# Mutations in a minibinder against an InsQ/TnpB endonuclease

The target was an RNA-guided endonuclease of the InsQ/TnpB family from Acetobacter pasteurianus.

Target sequence: MKIQKAHVVRLYPSLTQEEFLCQIGGATRFLWNLALEQRQTWGQRHGLNRFSQSKELTQLRSEVDWLKACPSQVLQQVLSDLERAFRNFFARRAGFPKFRKKSRGDSFRFPDGKSALYERLTRNGGRLKLPKLGWVRFRGWRSIPGVIRNVTVRCDAGQWY

Starting binder sequence: DMEKLFNKLEKEIKELIKEIFKNNKEDKKEISKIADKLIKKGRKIDDPDDRAEVFHRLKYLFRKGGKDPKFTAEDYKETLENIADNI

The predicted pose of the binder on its target:
């Protein structure tokens, strides 16, 4: 029997990797808030939906260097997450989506991890290869399954998980 | 660099306001005053991503609003105040 399980590990990025993780955190917060405002003000009034916002993201990335530097799949996941939040709101399963604040800790997801690479280096740690980040060290692992489907990265009190 | 980006966005926002309210000097003055206050507040935001969000929300508002004949000066004022409350 195969059981899907969330594995929480602590990341130990290099200084350069941490700077880029912070940059990704800021970019995803920016996109969430921008896209939420667009939905709130204009809704379906101007044909706004997940697909139209995805097309606008492509153009915005061409105009803004730090969005262009961010892994595109992470930014696209932000728009998918916002669409799900609205779907849950309209189904009365959740409240209206909230604007994100840096003080509450950034969190973002690498969704295309079907064959995400990782290596065990010690009994309780290893390294994980992430798009545009290279190999990121981690610890706090006892057993990771052979296939990682996605990776959620979170900043909590200056630590990365 | 980021300062050049923000100067460009501010100019674009002001040009949009000018065109939208070209036939109503009172509304132009009121909306410009509110937008200018918001731009000044936005420039003081420490985080560059949060700062960029303010400018892009303003640009999008005036670009889309200018194409919607039913979007009134009061709608702009209300939306600008909502943006100000969230930054």
């Amino acid at each position: 029997m195969k059981i899907q399980k969330a594995h929480v590990v602590r990341l130990y990025p290099s200084l350069t990797q941490e700077e880029f993780l912070c940059q990704i955190g800021g970019a995803t917060r920016f996109l969430w808030n921008l896209a939420l405002e667009q939905r709130q003000t204009w809704g379906q009034r101007h044909g706004l939906n997940r697909f139209s916002q995805s097309k606008e993201l492509t153009q915005l990335r061409s105009e803004v260097d730090w969005l262009k530097a961010c892994p595109s799949q992470v930014l696209q996941q932000v728009l998918s997450d916002l669409e799900r939040a609205f779907r849950n709101f309209f189904a009365r399963r959740a409240g209206f989506p909230k604007f994100r604040k840096k003080s509450r800790g950034d969190s973002f997801r690498f969704p295309d991890g079907k064959s995400a690479l990782y290596e065990r280096l010690t009994r309780n740690g290893g390294r994980l290869k992430l798009p545009k980040l290279g190999w990121v060290r981690f610890r706090g692992w006892r057993s990771i399954p052979g296939v990682i489907r996605n990776v959620t990265v979170r900043c909590d009190a200056g630590q990365w998980y | 660099d980021m300062e050049k980006l923000f100067n460009k966005l501010e100019k674009e926002i002001k040009e949009l306001i000018k065109e939208i309210f070209k036939n109503n000097k009172e509304d132009k003055k009121e909306i410009s005053k509110i937008a200018d206050k918001l731009i000044k507040k936005g420039r003081k935001i420490d985080d560059p991503d949060d700062r960029a969000e303010v400018f892009h929300r303003l640009k999008y508002l005036f670009r889309k609003g200018g194409k919607d004949p039913k979007f009134t000066a009061e709608d702009y004022k209300e939306t600008l105040e909502n943006i100000a409350d969230n930054i």

All structures, and the effect of every mutation, were computed by prediction rather than measured.

## The loops flanking helix 3

The first trial, K70P, was predicted to strengthen binding. In the binder loop after helix 3, Lys70 had only grazed target Arg45, and proline likewise grazed target His46. The binder shifted, and its Asp49 replaced its Asp47 in a salt bridge to target Lys102. Proline may have helped by stiffening the loop, and this variant became the template for further mutations.

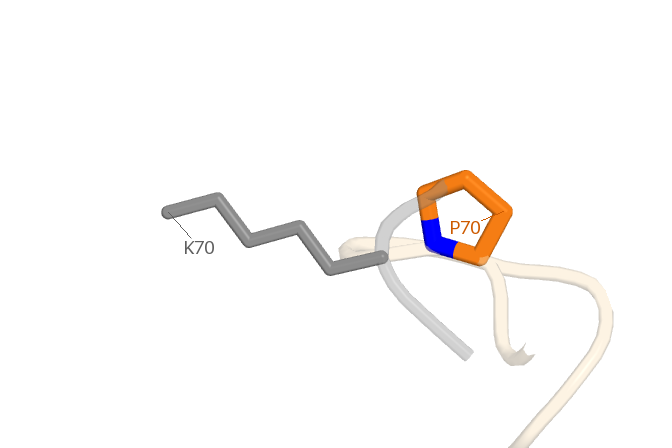
K70P, with the old binder laid onto the new pose, the old side chain gray and the new one orange; target residues, blue in other close-ups, are too distant to be drawn. Only one of the repeated predictions is pictured each time, with dashes for its possible hydrogen bonds; the description keeps to bonds found in a majority of the models.

## The face of helix 3

With E53A, predicted affinity fell sharply. Binder Glu53 had rested against target Phe30 and Asn33, hydrogen bonding to the latter. Alanine kept only the Phe30 contact, suggesting that the longer, polar side chain mattered for reaching Asn33. The template kept Glu53.

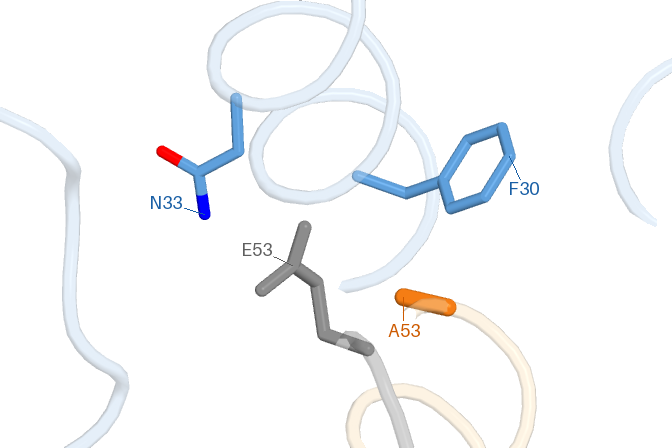
E53A beside target Phe30 and Asn33.

G65N also came out far behind in the prediction and was dropped. Binder Gly65 had lain just within reach of target Trp42, and with asparagine the binder could not be placed reliably. So faint an original contact did not explain so large a loss.

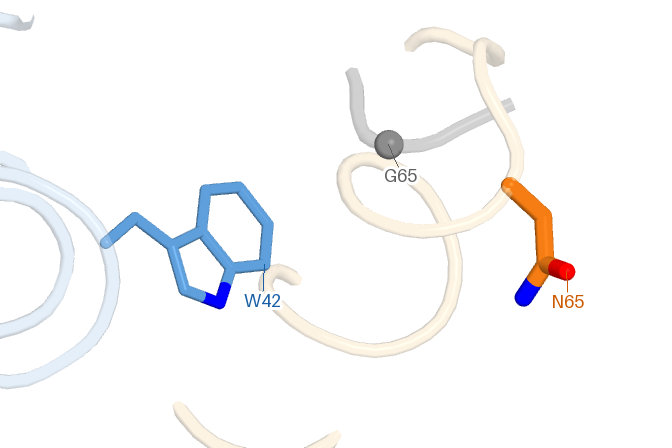
G65N laid onto the template's pose, near target Trp42.

R57Y made a much poorer predicted binder. Binder Arg57 had lain against target Asn33, Leu34 and Phe99 and formed a salt bridge with target Glu37. The variant had no dependable binding position, perhaps because a rigid, neutral ring could supply neither arginine's flexible reach nor its charge. Arg57 stayed.

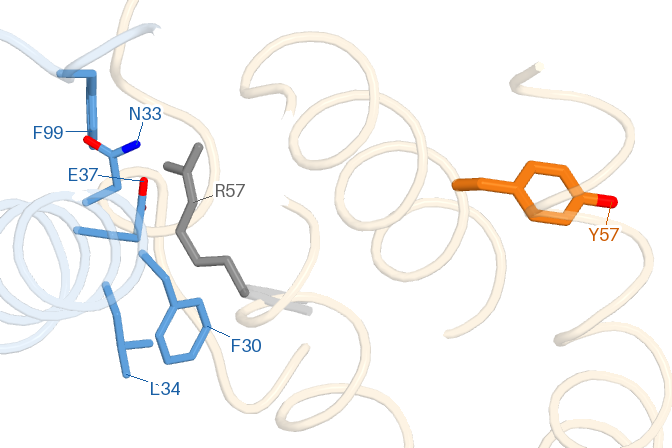
R57Y laid onto the template's pose, among target Phe30, Asn33, Leu34, Glu37 and Phe99.

## The start of helix 3

The modelled interface improved with D49F, which entered the template. Binder Asp49 had paired with target Lys102, whereas phenylalanine settled against target Gln23, Gly26 and Trp66. A glycine leaves room on a helix surface, and this space near a tryptophan probably suited a large hydrophobic ring. The binder shifted again, and its Asp47 regained the salt bridges to target Arg29 and Lys102 that it had lost in the first trial.

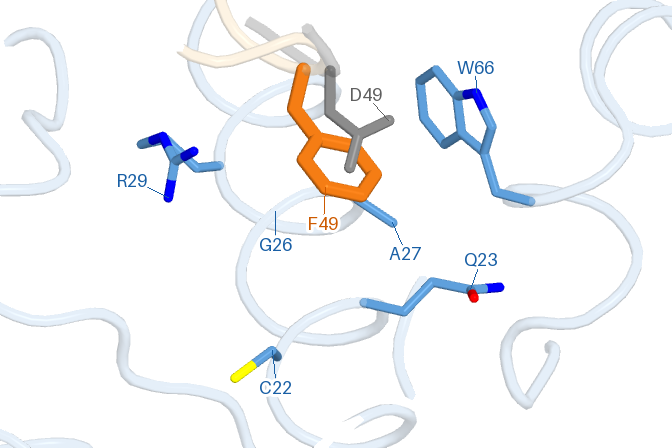
D49F, with the old binder laid onto the new pose, near target Gln23, Gly26 and Trp66.

F49P was predicted to weaken binding, so Phe49 remained. Proline still met target Gly26 and Trp66 but lost Gln23, and the distant salt bridge from binder Asp75 to target Arg45 disappeared. The smaller ring probably covered this patch less fully.

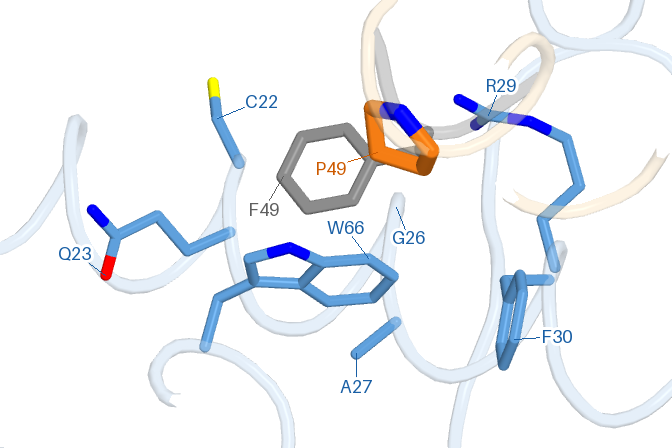
F49P with target Gln23, Gly26, Trp66 and their neighbors.

A trial combining F49L, D50E and Y60L lowered predicted affinity greatly and was discarded. In the template, Phe49 had covered the patch at target Gly26, Asp50 had paired with target Arg29, and Tyr60 had leaned on target Gln38 and Trp42. No reliable complex emerged for the variant. Losing two aromatic rings was a plausible cause, but no single mutation could be blamed.

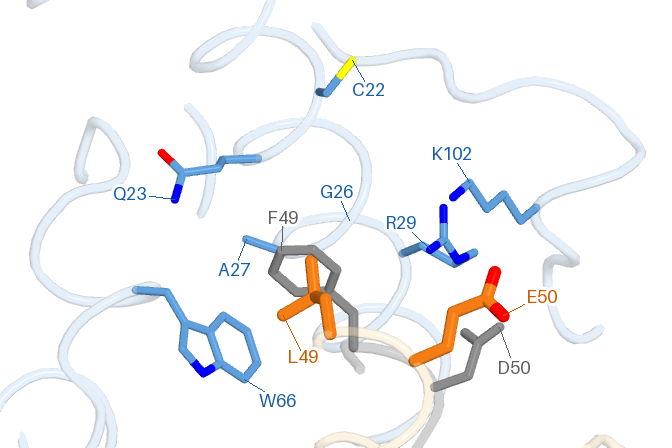
F49L and D50E near target Gln23, Gly26, Arg29, Trp66 and Lys102.

## Around target Trp42 and Arg45

With Y60V, the modelled interface deteriorated severely. Binder Tyr60 had reached target Gln38 and Trp42, while valine made no lasting target contact, and salt bridges to target Glu56 and Arg45 were lost elsewhere. Valine was probably too short, and its branched shape is also less suited to a helix. It was not kept.

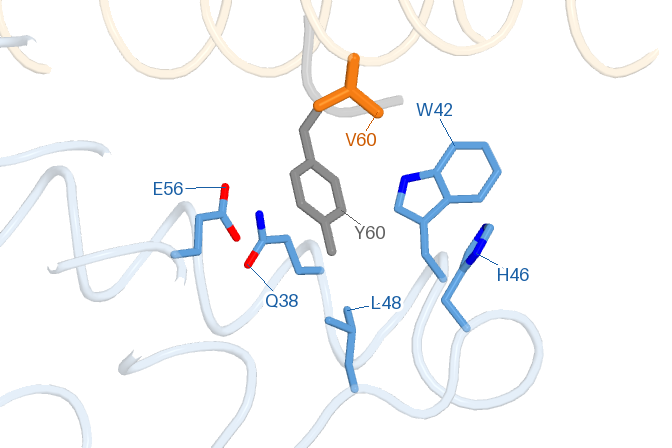
Y60V with target Gln38, Trp42, His46, Leu48 and Glu56.

Y60F left predicted affinity about level, and the template retained tyrosine. Phenylalanine preserved the contacts with target Gln38 and Trp42 and added Leu48 and Glu56, although binder Lys64 lost its salt bridge to that glutamate. Together with the valine result, this suggested that the ring mattered more than the hydroxyl.

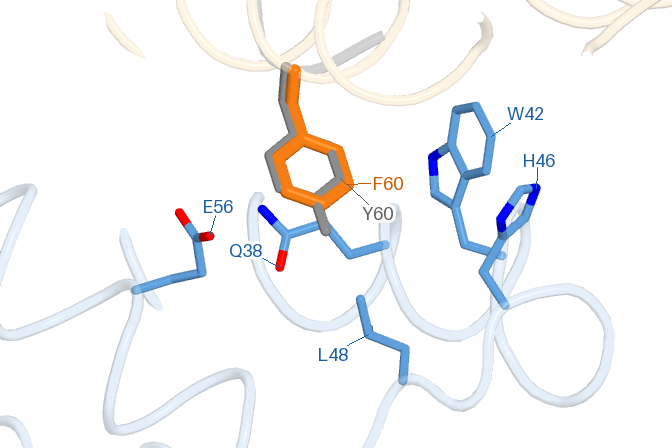
Y60F with target Gln38, Trp42, His46, Leu48 and Glu56.

K64P came out behind in the prediction and was set aside. Binder Lys64 had run alongside target Trp42 and paired with target Glu56. Proline did neither, and binder Tyr60 and Leu61 also lost touch with Trp42. Lacking a backbone amide hydrogen, proline may have distorted this part of helix 3.

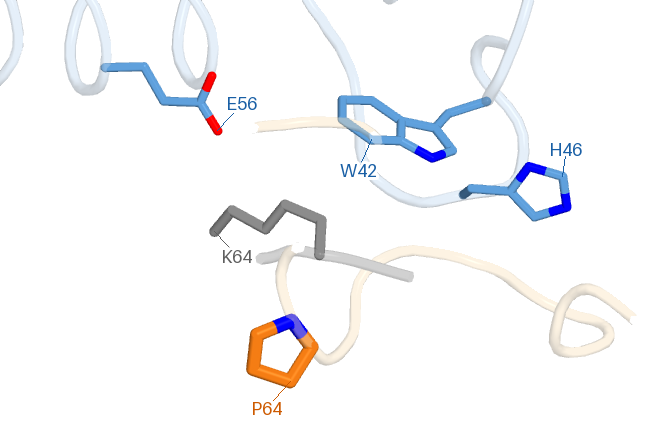
K64P near target Trp42, His46 and Glu56.

Predicted affinity also fell with F71Q. From its loop, binder Phe71 had nestled against target Thr41, Trp42 and Arg45, whereas glutamine found no stable partner. The tryptophan ring and the nonpolar parts of its neighbors seemed to favor an aromatic group over a polar amide. The template kept Phe71.

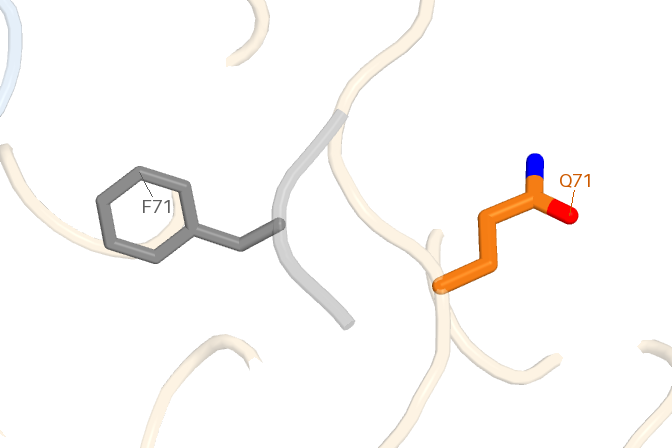
F71Q, with the old binder laid onto the new pose and no target residue near enough to be drawn.

P70S gave a better predicted binder and became the template. Binder Pro70 had by now been hydrogen bonding to target Arg45 through its backbone, and serine, which offers a side-chain hydroxyl, bonded to the same arginine. Elsewhere, binder Arg57 gained a salt bridge to target Glu37, while binder Lys64 lost its bridge to target Glu56. The hydroxyl may have been worth more than proline's rigidity.

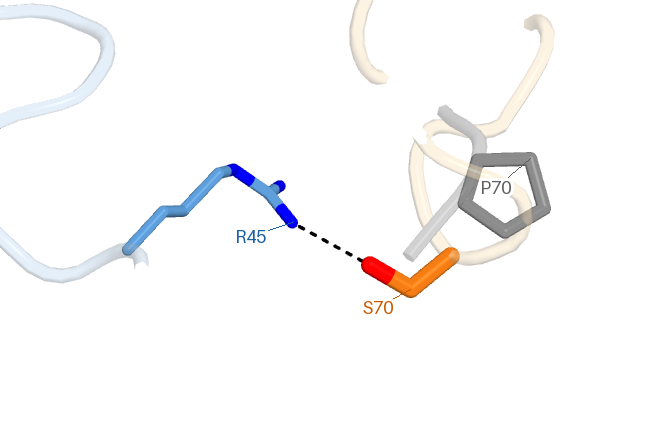
P70S beside target Arg45.

## Around target Glu63

Together, K8R, H56Y and D75E were predicted to strengthen binding, and all were carried forward. Binder Lys8 had made no lasting target contact, but arginine reached from helix 1 to hydrogen bond with the backbone of target Glu63. Binder His56 had touched only target Phe30; tyrosine added target Leu34, Leu60 and Val64, plus a hydrogen bond to Glu63. Binder Glu75 maintained the salt bridge that aspartate had made with target Arg45. Tyrosine appeared well matched to a hydrophobic patch with an acidic edge, but the trial did not separate its contribution from the others.

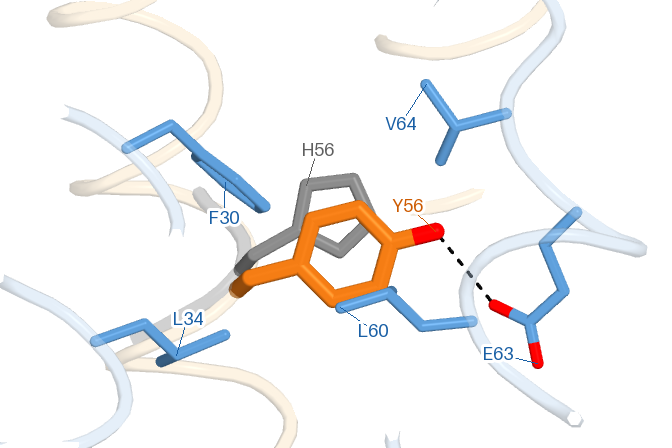
H56Y among target Phe30, Leu34, Leu60, Glu63 and Val64.

## Near either end of helix 3

The modelled interface deteriorated with D47M, which was not adopted. In the loop before helix 3, binder Asp47 had formed salt bridges with target Arg29 and Lys102, while methionine merely brushed Lys102. Losing the negative charge beside these basic residues probably outweighed the contacts gained elsewhere.

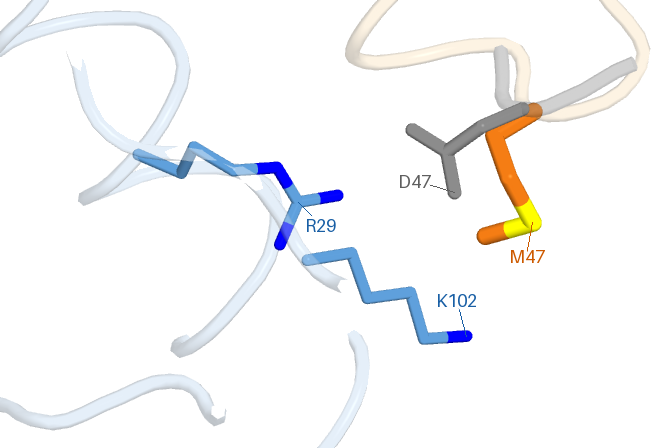
D47M near target Arg29 and Lys102.

G65I was a poorer predicted binder, so glycine stayed. Isoleucine made fuller contact with target Trp42, but binder Phe71 lost that tryptophan, binder Tyr60 lost target Gln38, and binder Lys64 no longer hydrogen bonded to Gln38. An added side chain may have crowded its neighbors. That would also fit G65N, though size alone did not explain why asparagine, on an earlier template, had cost more.

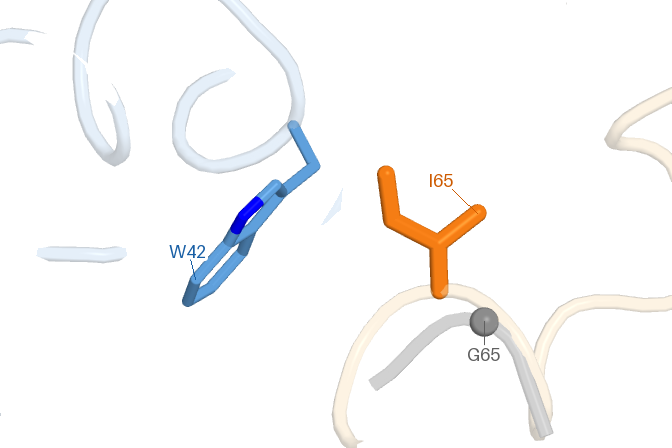
G65I beside target Trp42.

## The whole interface

The best design was the template produced by the K8R, H56Y and D75E trial. It also carried D49F and K70S, the latter reached by way of proline. It came out far ahead of the starting binder in the prediction, with a confidently modelled interface.

Final binder sequence: DMEKLFNRLEKEIKELIKEIFKNNKEDKKEISKIADKLIKKGRKIDDPFDRAEVFYRLKYLFRKGGKDPSFTAEEYKETLENIADNI

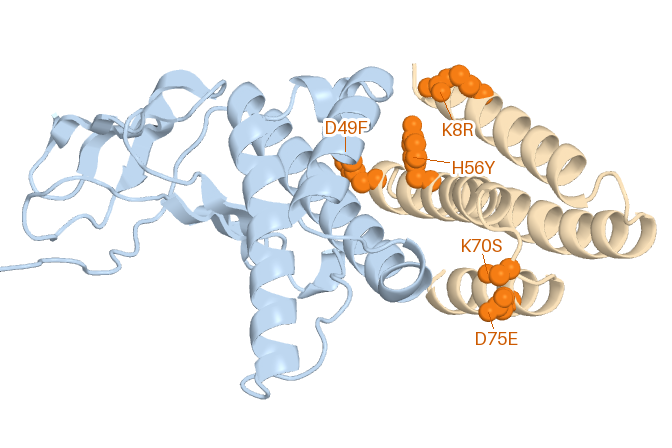
The final complex, with the target pale blue, the binder pale orange and side chains that differ from the start as orange spheres.

The predictions favored aromatic side chains along binder helix 3: Phe49 against target Gly26 and Trp66, and tyrosine or phenylalanine at binder position 60 near target Gln38. Binder Tyr56, on the hydrophobic patch around target Phe30, was favored in combination with binder Arg8 and Glu75. Between the rings, the binder fared better with long, charged Glu53 and Arg57 facing target Asn33 and Glu37.

At the edges, the predictions favored acidic binder Asp47 beside target Arg29 and Lys102, binder Lys64 and Phe71 against target Trp42, and a hydrogen-bonding binder Ser70 next to target Arg45. They disfavored shrinking the side chains at binder positions 49, 53 and 60, replacing the charges at 47 and 57 with methionine and tyrosine respectively, putting proline at 64, making 71 polar, or giving up glycine at 65.